The target was a DUF2147 domain-containing protein from Hyphomicrobiales.

Target sequence: MRRKQLTGWASPLAALVIAFAVQTPASASMDTDVVSGEIRFYECGDNCYLTILSADGEELTGLCAAPECQAWNEVAEMPARFVGRAVTVTIEMGEQTDAEGNVMGEFPAFTRISFDN

Starting binder sequence: NEEIDEMVDEYFDEQFERALRRLRRSNGFLSARAEREFERRFEIMRRNAAPRLRRFLRFRARRRQ

Structure prediction before any mutation:
Amino acid sequence: MRRKQLTGWASPLAALVIAFAVQTPASASMDTDVVSGEIRFYECGDNCYLTILSADGEELTGLCAAPECQAWNEVAEMPARFVGRAVTVTIEMGEQTDAEGNVMGEFPAFTRISFDN
Amino acid sequence: NEEIDEMVDEYFDEQFERALRRLRRSNGFLSARAEREFERRFEIMRRNAAPRLRRFLRFRARRRQ
């Protein structure tokens, strides 16, 4: 009865895999968001992150992956003069790594930072 | 809300599976100890990242209104 084995194995895993595989890799992850706000703070651990306060009042955190981040990431510090600066950021999916450089997963990233003033 | 919490949990569960597969491919072999250590590092990252992802998803949901 090989038909029973195929249907039994596929049902529990296929339902979860189909839903995530179709929705996660293509539609939601590939959308680009453009957001205006003010820089609140910057922090590093295994990765470096920037937090902005959006115009909607929500704090948004993303990997600091924009060209402007290079100097800050090298010394794990953003100069204080950038706190409170009005910015428009582009949000795409970036990679999180551990201290050894292994890719752990994807996370929202600020890939472009445009200073509005 | 409970829907966003479920999305976050499902997202990180999938990310862990992908990351572990990638690690096994890169090393060719991964001892049980190395897998446990990687899982521990992943859980630390997840604990820190989950609130941030939740806020991002809430922000995106509001923009659709």

All structures and effects described here were predicted by computation, and none was measured experimentally.

The binder swap F38Y was predicted to destabilize the complex severely. F38, in helix 2, had packed against target M104, whereas the mutant could not be placed reliably. The added hydroxyl may have been poorly suited to this nonpolar contact.

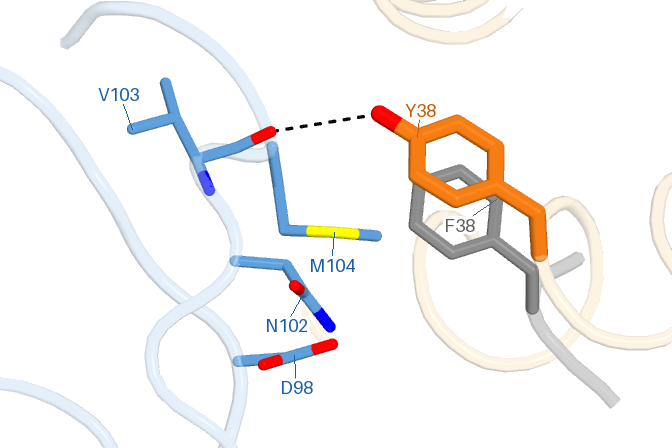
F38Y is shown near target D98, N102, V103 and M104, with the old side chain gray, the new one orange and target residues blue. These views use one predicted model apiece and draw its polar contacts as dashes; a bond that most other predictions lack is treated as absent in the text.

Q15V, in helix 1, also gave a large predicted loss against the starting design. Q15 had rested on target G105 and hydrogen-bonded to the backbone of target E106. No dependable binding mode emerged with valine, which lacks a polar side chain and is less favorable in helices.

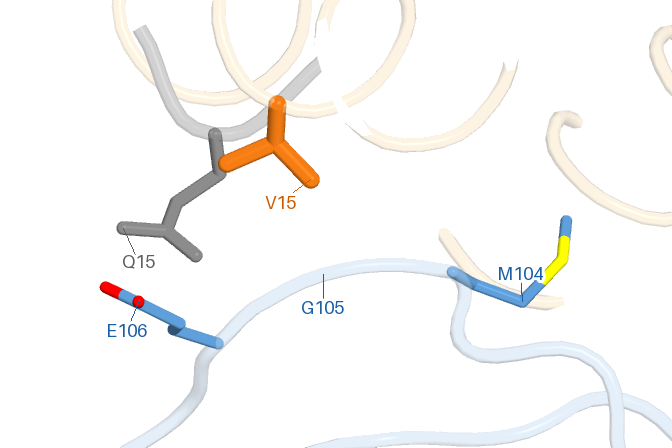
Q15V is shown beside target M104, G105 and E106.

With F12Y/A49H/F56Y, predicted binding was much stronger, and this mutant became the working design. In helix 2, H49 kept alanine's contact with target F107 and added packing and a hydrogen bond to target Y49. Binder Y56 retained the ring contacts with target I91 and P108 and gained a hydrogen bond to target D33, against which binder R60 now packed. Y12 only grazed target F107, while binder Y11 gained packing on target E106. Adding polar bonds without sacrificing packing plausibly explained the gain, although no swap was isolated.

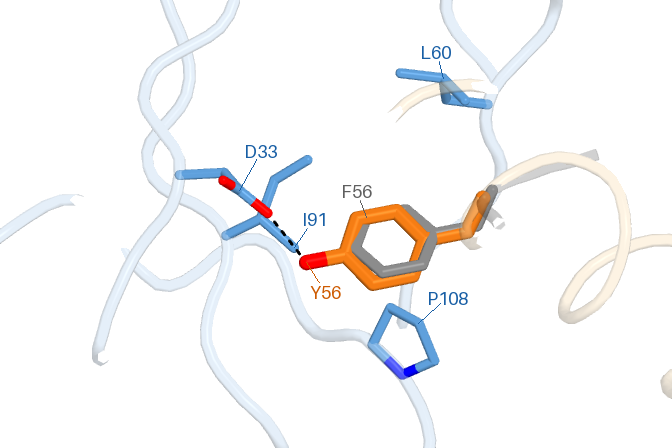
F56Y is shown among target D33, L60, I91 and P108.

The predicted effect of R22F/F42L/F59M on this new working design was strongly negative. F22 still touched target V103 but lost arginine's hydrogen bond to its backbone. L42 stayed against target M104, and M59 kept target V35 and L60 while losing D56 and E58. The cost could not be assigned to one swap.

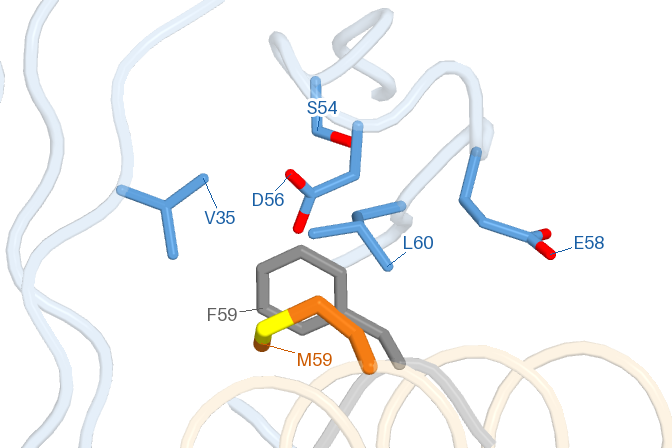
F59M is shown with target V35, D56, E58 and L60.

Q15E/R22N/F59M weakened predicted binding. E15 merely brushed target residues 104–106, the shorter N22 made no lasting contact, and M59 again covered target V35 and L60. Losing the hydrogen bonds from binder positions 15 and 22 to the target backbone may have loosened helix 1.

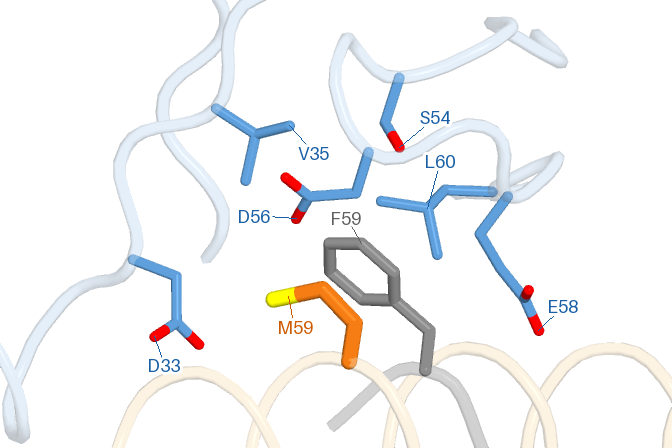
F59M is shown near target D33, V35, E58 and L60.

A large predicted loss followed Q15R/L53E/R55Q, despite new salt bridges from binder R15 and R18 to target E106. Q55 preserved the bond to the backbone of target E59, but E53 gave up leucine's packing on target P108, and binder Y11 lost its hold on target E106. Placing a charge at a nonpolar contact was one likely liability.

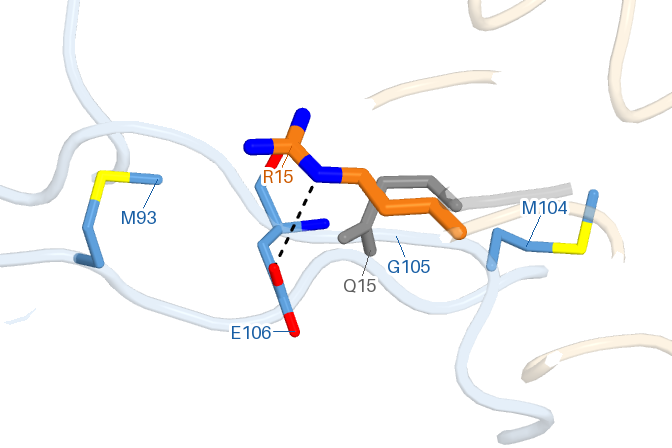
Q15R is shown with target M93, M104, G105 and E106.

Y11F/Y56R/F59Y was predicted to destabilize the complex greatly, and the binder's position became uncertain. The swaps removed the hydroxyl of Y11, which had bonded to the target E106 backbone, replaced the ring lying on target I91 and P108, and added a hydroxyl near target V35 and L60. Any of these could have contributed.

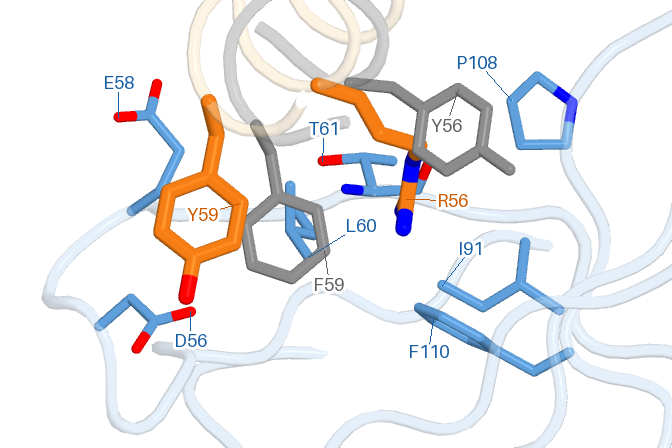
Y56R and F59Y are overlaid on the earlier pose, near target E58, L60, I91 and P108.

Predicted binding was weaker for F42M/Y56F/R62G. M42 and F56 preserved the packing at their positions, but the hydrogen bond from position 56 to target D33 and the salt bridge from R62 to target E58 disappeared. Binder R22 also lost its bond to target V103. These polar losses, or glycine's poor helix propensity, could account for the result.

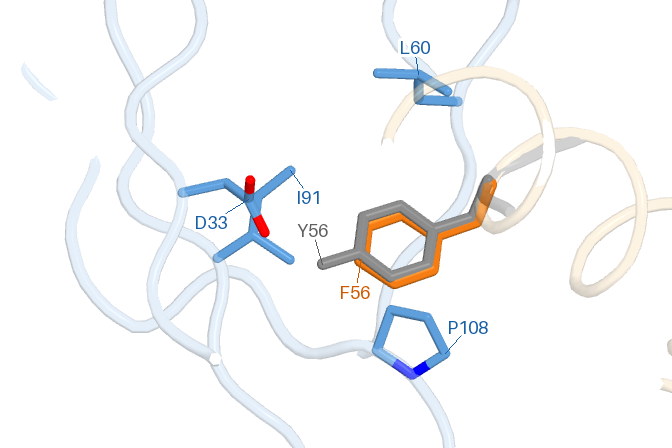
Y56F is shown beside target D33, L60, I91 and P108.

Y56R alone produced a large predicted loss and left no trustworthy model of the complex. A flexible, charged side chain apparently could not replace a ring on target I91 and P108, even with the acidic target D33 nearby.

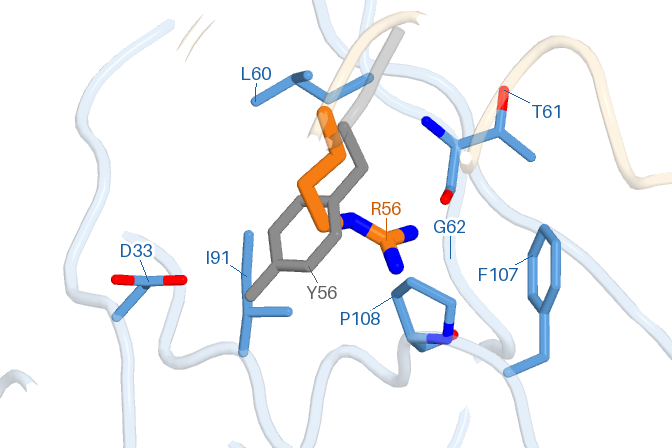
Y56R is superimposed on the earlier pose, with target D33, L60, I91 and P108.

On its own, F59M left predicted binding essentially unchanged and was not adopted. Methionine maintained the contacts with target V35 and L60 and exchanged those with target D56 and E58 for D33. Nonpolar packing thus seemed sufficient here without a ring, pointing to the accompanying swaps as the cause of the earlier losses with M59.

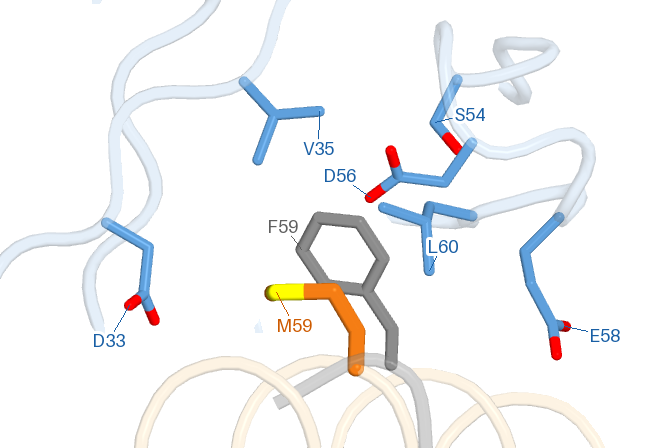
F59M is shown among target D33, V35, D56, E58 and L60.

R41A/R55L/R60K had a strongly negative predicted effect. The three helix 2 arginines had supplied, respectively, a salt bridge to target D98, a hydrogen bond to the target E59 backbone and a salt bridge to target D33. Their replacements made only glancing contacts and the binder shifted, suggesting that these polar links together helped to position it.

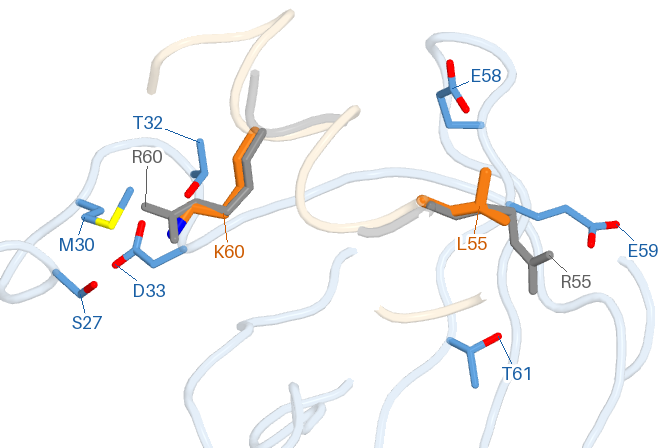
R55L and R60K are shown near target M30, D33, E58 and E59.

For F42P/H49F/R55I, predicted binding was far weaker. F49 packed against target Y49 and F107 without histidine's hydrogen bond, and I55 lost the bond to target E59. P42 still met target M104, but proline tends to distort helices, which might explain why binder Y11, Q15 and R22 also lost their bonds to the target backbone.

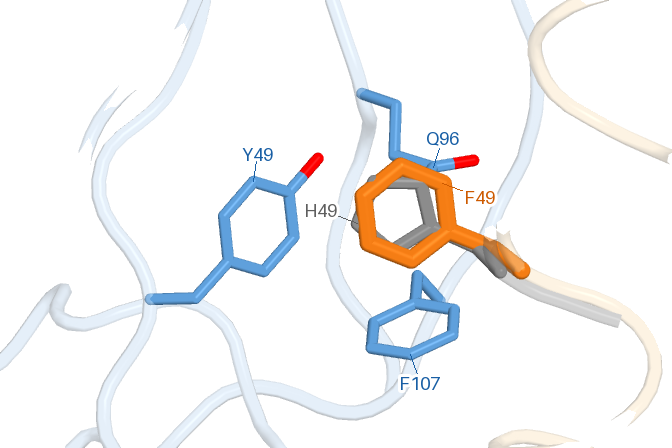
H49F is shown with target Y49, Q96 and F107.

Q15K/A19T/F59L was predicted to be strongly destabilizing. A19 had sat against target M104, where a branched threonine might have been crowded, and Q15 had bonded to target E106. With no reliable arrangement of the two chains, the cause remained unresolved.

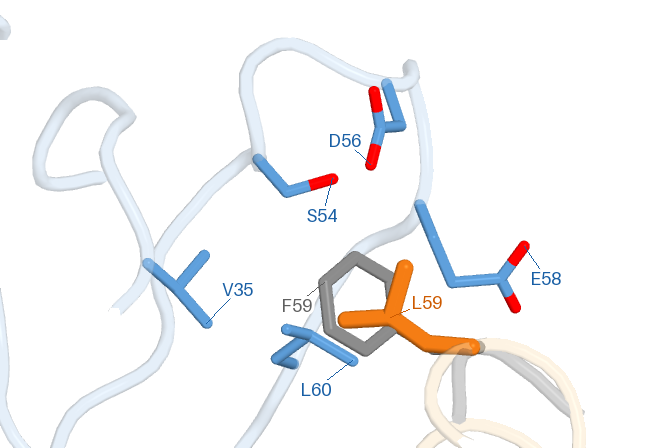
F59L is laid onto the earlier pose, beside target V35, D56, E58 and L60.

F38M/R60K/R62E brought a predicted loss. M38 still contacted target M104, and K60 kept the salt bridge to target D33, though not arginine's packing. E62 replaced the salt bridge to target E58 with a close pair of negative charges. This repulsion probably contributed, and a new bridge from binder R41 to target E100 did not compensate.

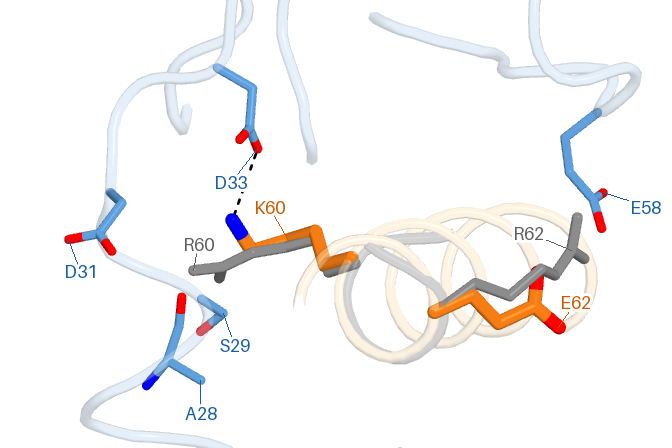
R60K and R62E are shown near target D31, D33 and E58, with the old binder laid onto the new pose.

The predicted effect of Y11H/H49M/F59M was roughly neutral, so the working design was retained. H11 reproduced tyrosine's contacts with target E106, which binder Q15 now packed against as well. M49 stayed on target Y49 and F107 but lost the hydrogen bond, and M59 lay against target V35 and L60.

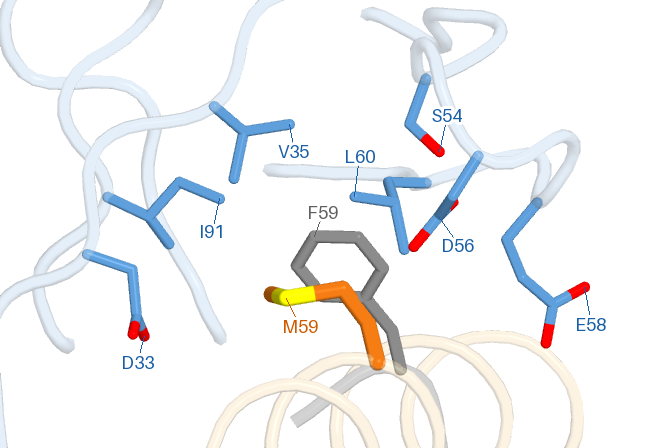
F59M is shown beside target D33, V35, L60 and I91.

Q15N made no appreciable difference to predicted binding and was not kept. The shorter amide remained on target G105 without bonding to target E106. Binder R22 lost its backbone bond too, while binder Y11 gained contact with target M93. The hydrogen bond at position 15 therefore seemed dispensable, and valine's branched shape became a likelier explanation for the Q15V result.

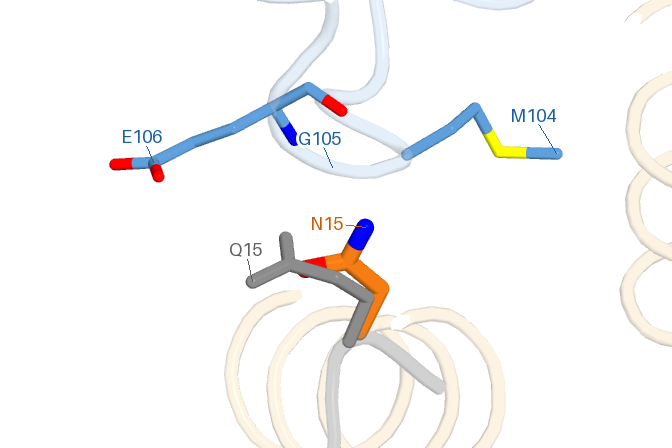
Q15N is shown near target M104, G105 and E106.

Y11H alone was predicted to stabilize the complex and entered the working design. Like tyrosine, histidine packed against target E106 and bonded to its backbone. The only new contact was packing between binder Q15 and target E106, so the contacts explained little of the gain. If effects were additive, H49M had probably cancelled this benefit in the earlier triple mutant.

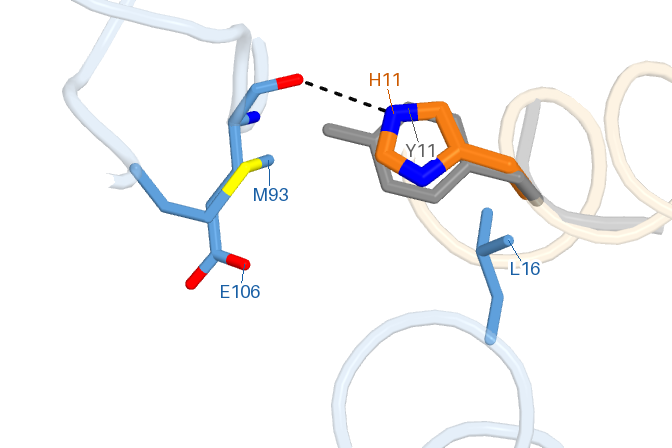
Y11H is shown near target M93 and E106, with the old binder superimposed on the new pose.

Q15D/N27K/F59M yielded a further predicted gain, and all three swaps were carried forward. D15 kept the contact with target G105 and the backbone bond to target E106, but no longer packed against the latter. M59 met target D33, V35 and L60, while position 27 in helix 1 had no persistent target contact before or after. These contacts did not reveal the source of the improvement.

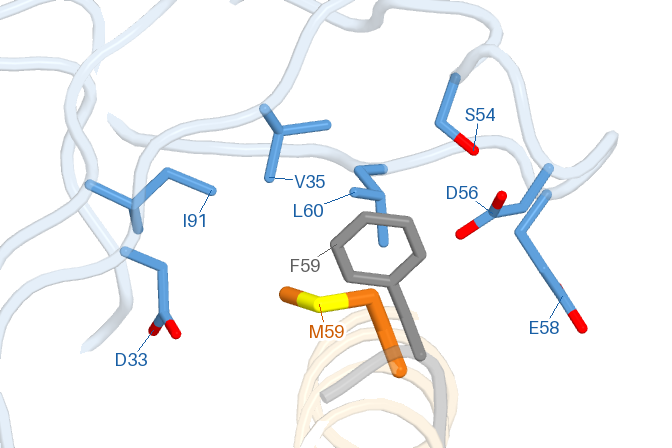
F59M is shown with target D33, V35, E58, L60 and I91.

Predicted binding fell sharply with L23H/E43D/R46S, for which no convincing placement was obtained. Binder L23 had only skimmed target N102, and binder E43 and R46 had made no stable target contact. An effect on the binder's own fold was possible, but the contacts offered no explanation.

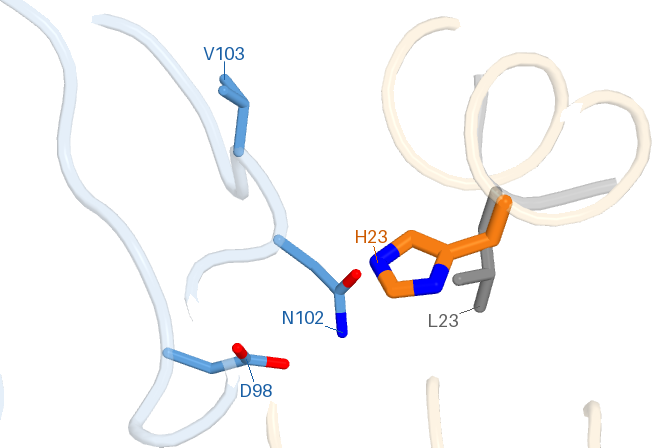
L23H is overlaid on the earlier pose, near target D98, N102 and V103.

The best design overall carried Y11H/F12Y/Q15D/N27K/A49H/F56Y/F59M. Its interface was modelled with confidence, and its predicted binding was much stronger than that of the starting design.

Final binder sequence: NEEIDEMVDEHYDEDFERALRRLRRSKGFLSARAEREFERRFEIMRRNHAPRLRRYLRMRARRRQ

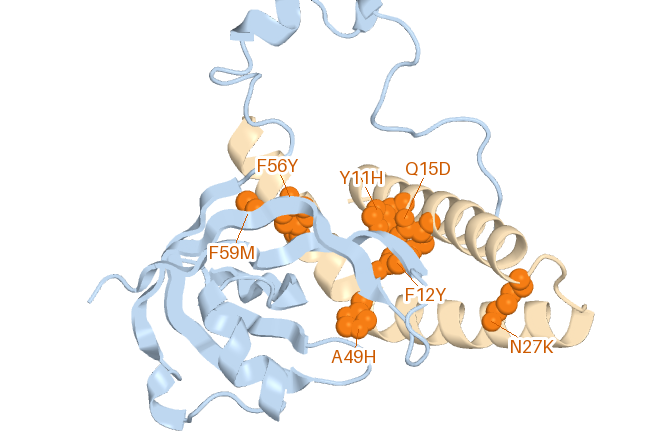
The final complex is shown with the target pale blue, the binder pale orange and side chains that differ from the start as orange spheres.

Overall, the predictions favored a binder that covered the target's strands with nonpolar packing supported by hydrogen bonds. Binder A19, F38, F42 and M45 gathered around target M104, and binder L53 lay on target P108. Rings able to both pack and hydrogen-bond were preferred at three binder positions: H11 against target E106, H49 against target Y49 and F107, and Y56 against target D33, I91 and P108. Position 15 accommodated glutamine, asparagine or aspartate, and position 59 accepted phenylalanine or methionine.

The predictions also favored keeping binder R41, R52 and R60 opposite target D98, E43 and D33, binder R58 and R62 beside target E58, and binder R55 on the target E59 backbone. The clearest swaps to avoid were F38Y, Q15V and Y56R, each a large predicted loss by itself. Combined mutants argued less directly against acidic residues at positions 53 and 62, proline or glycine in helix 2, and removal of the interface arginines, including R22.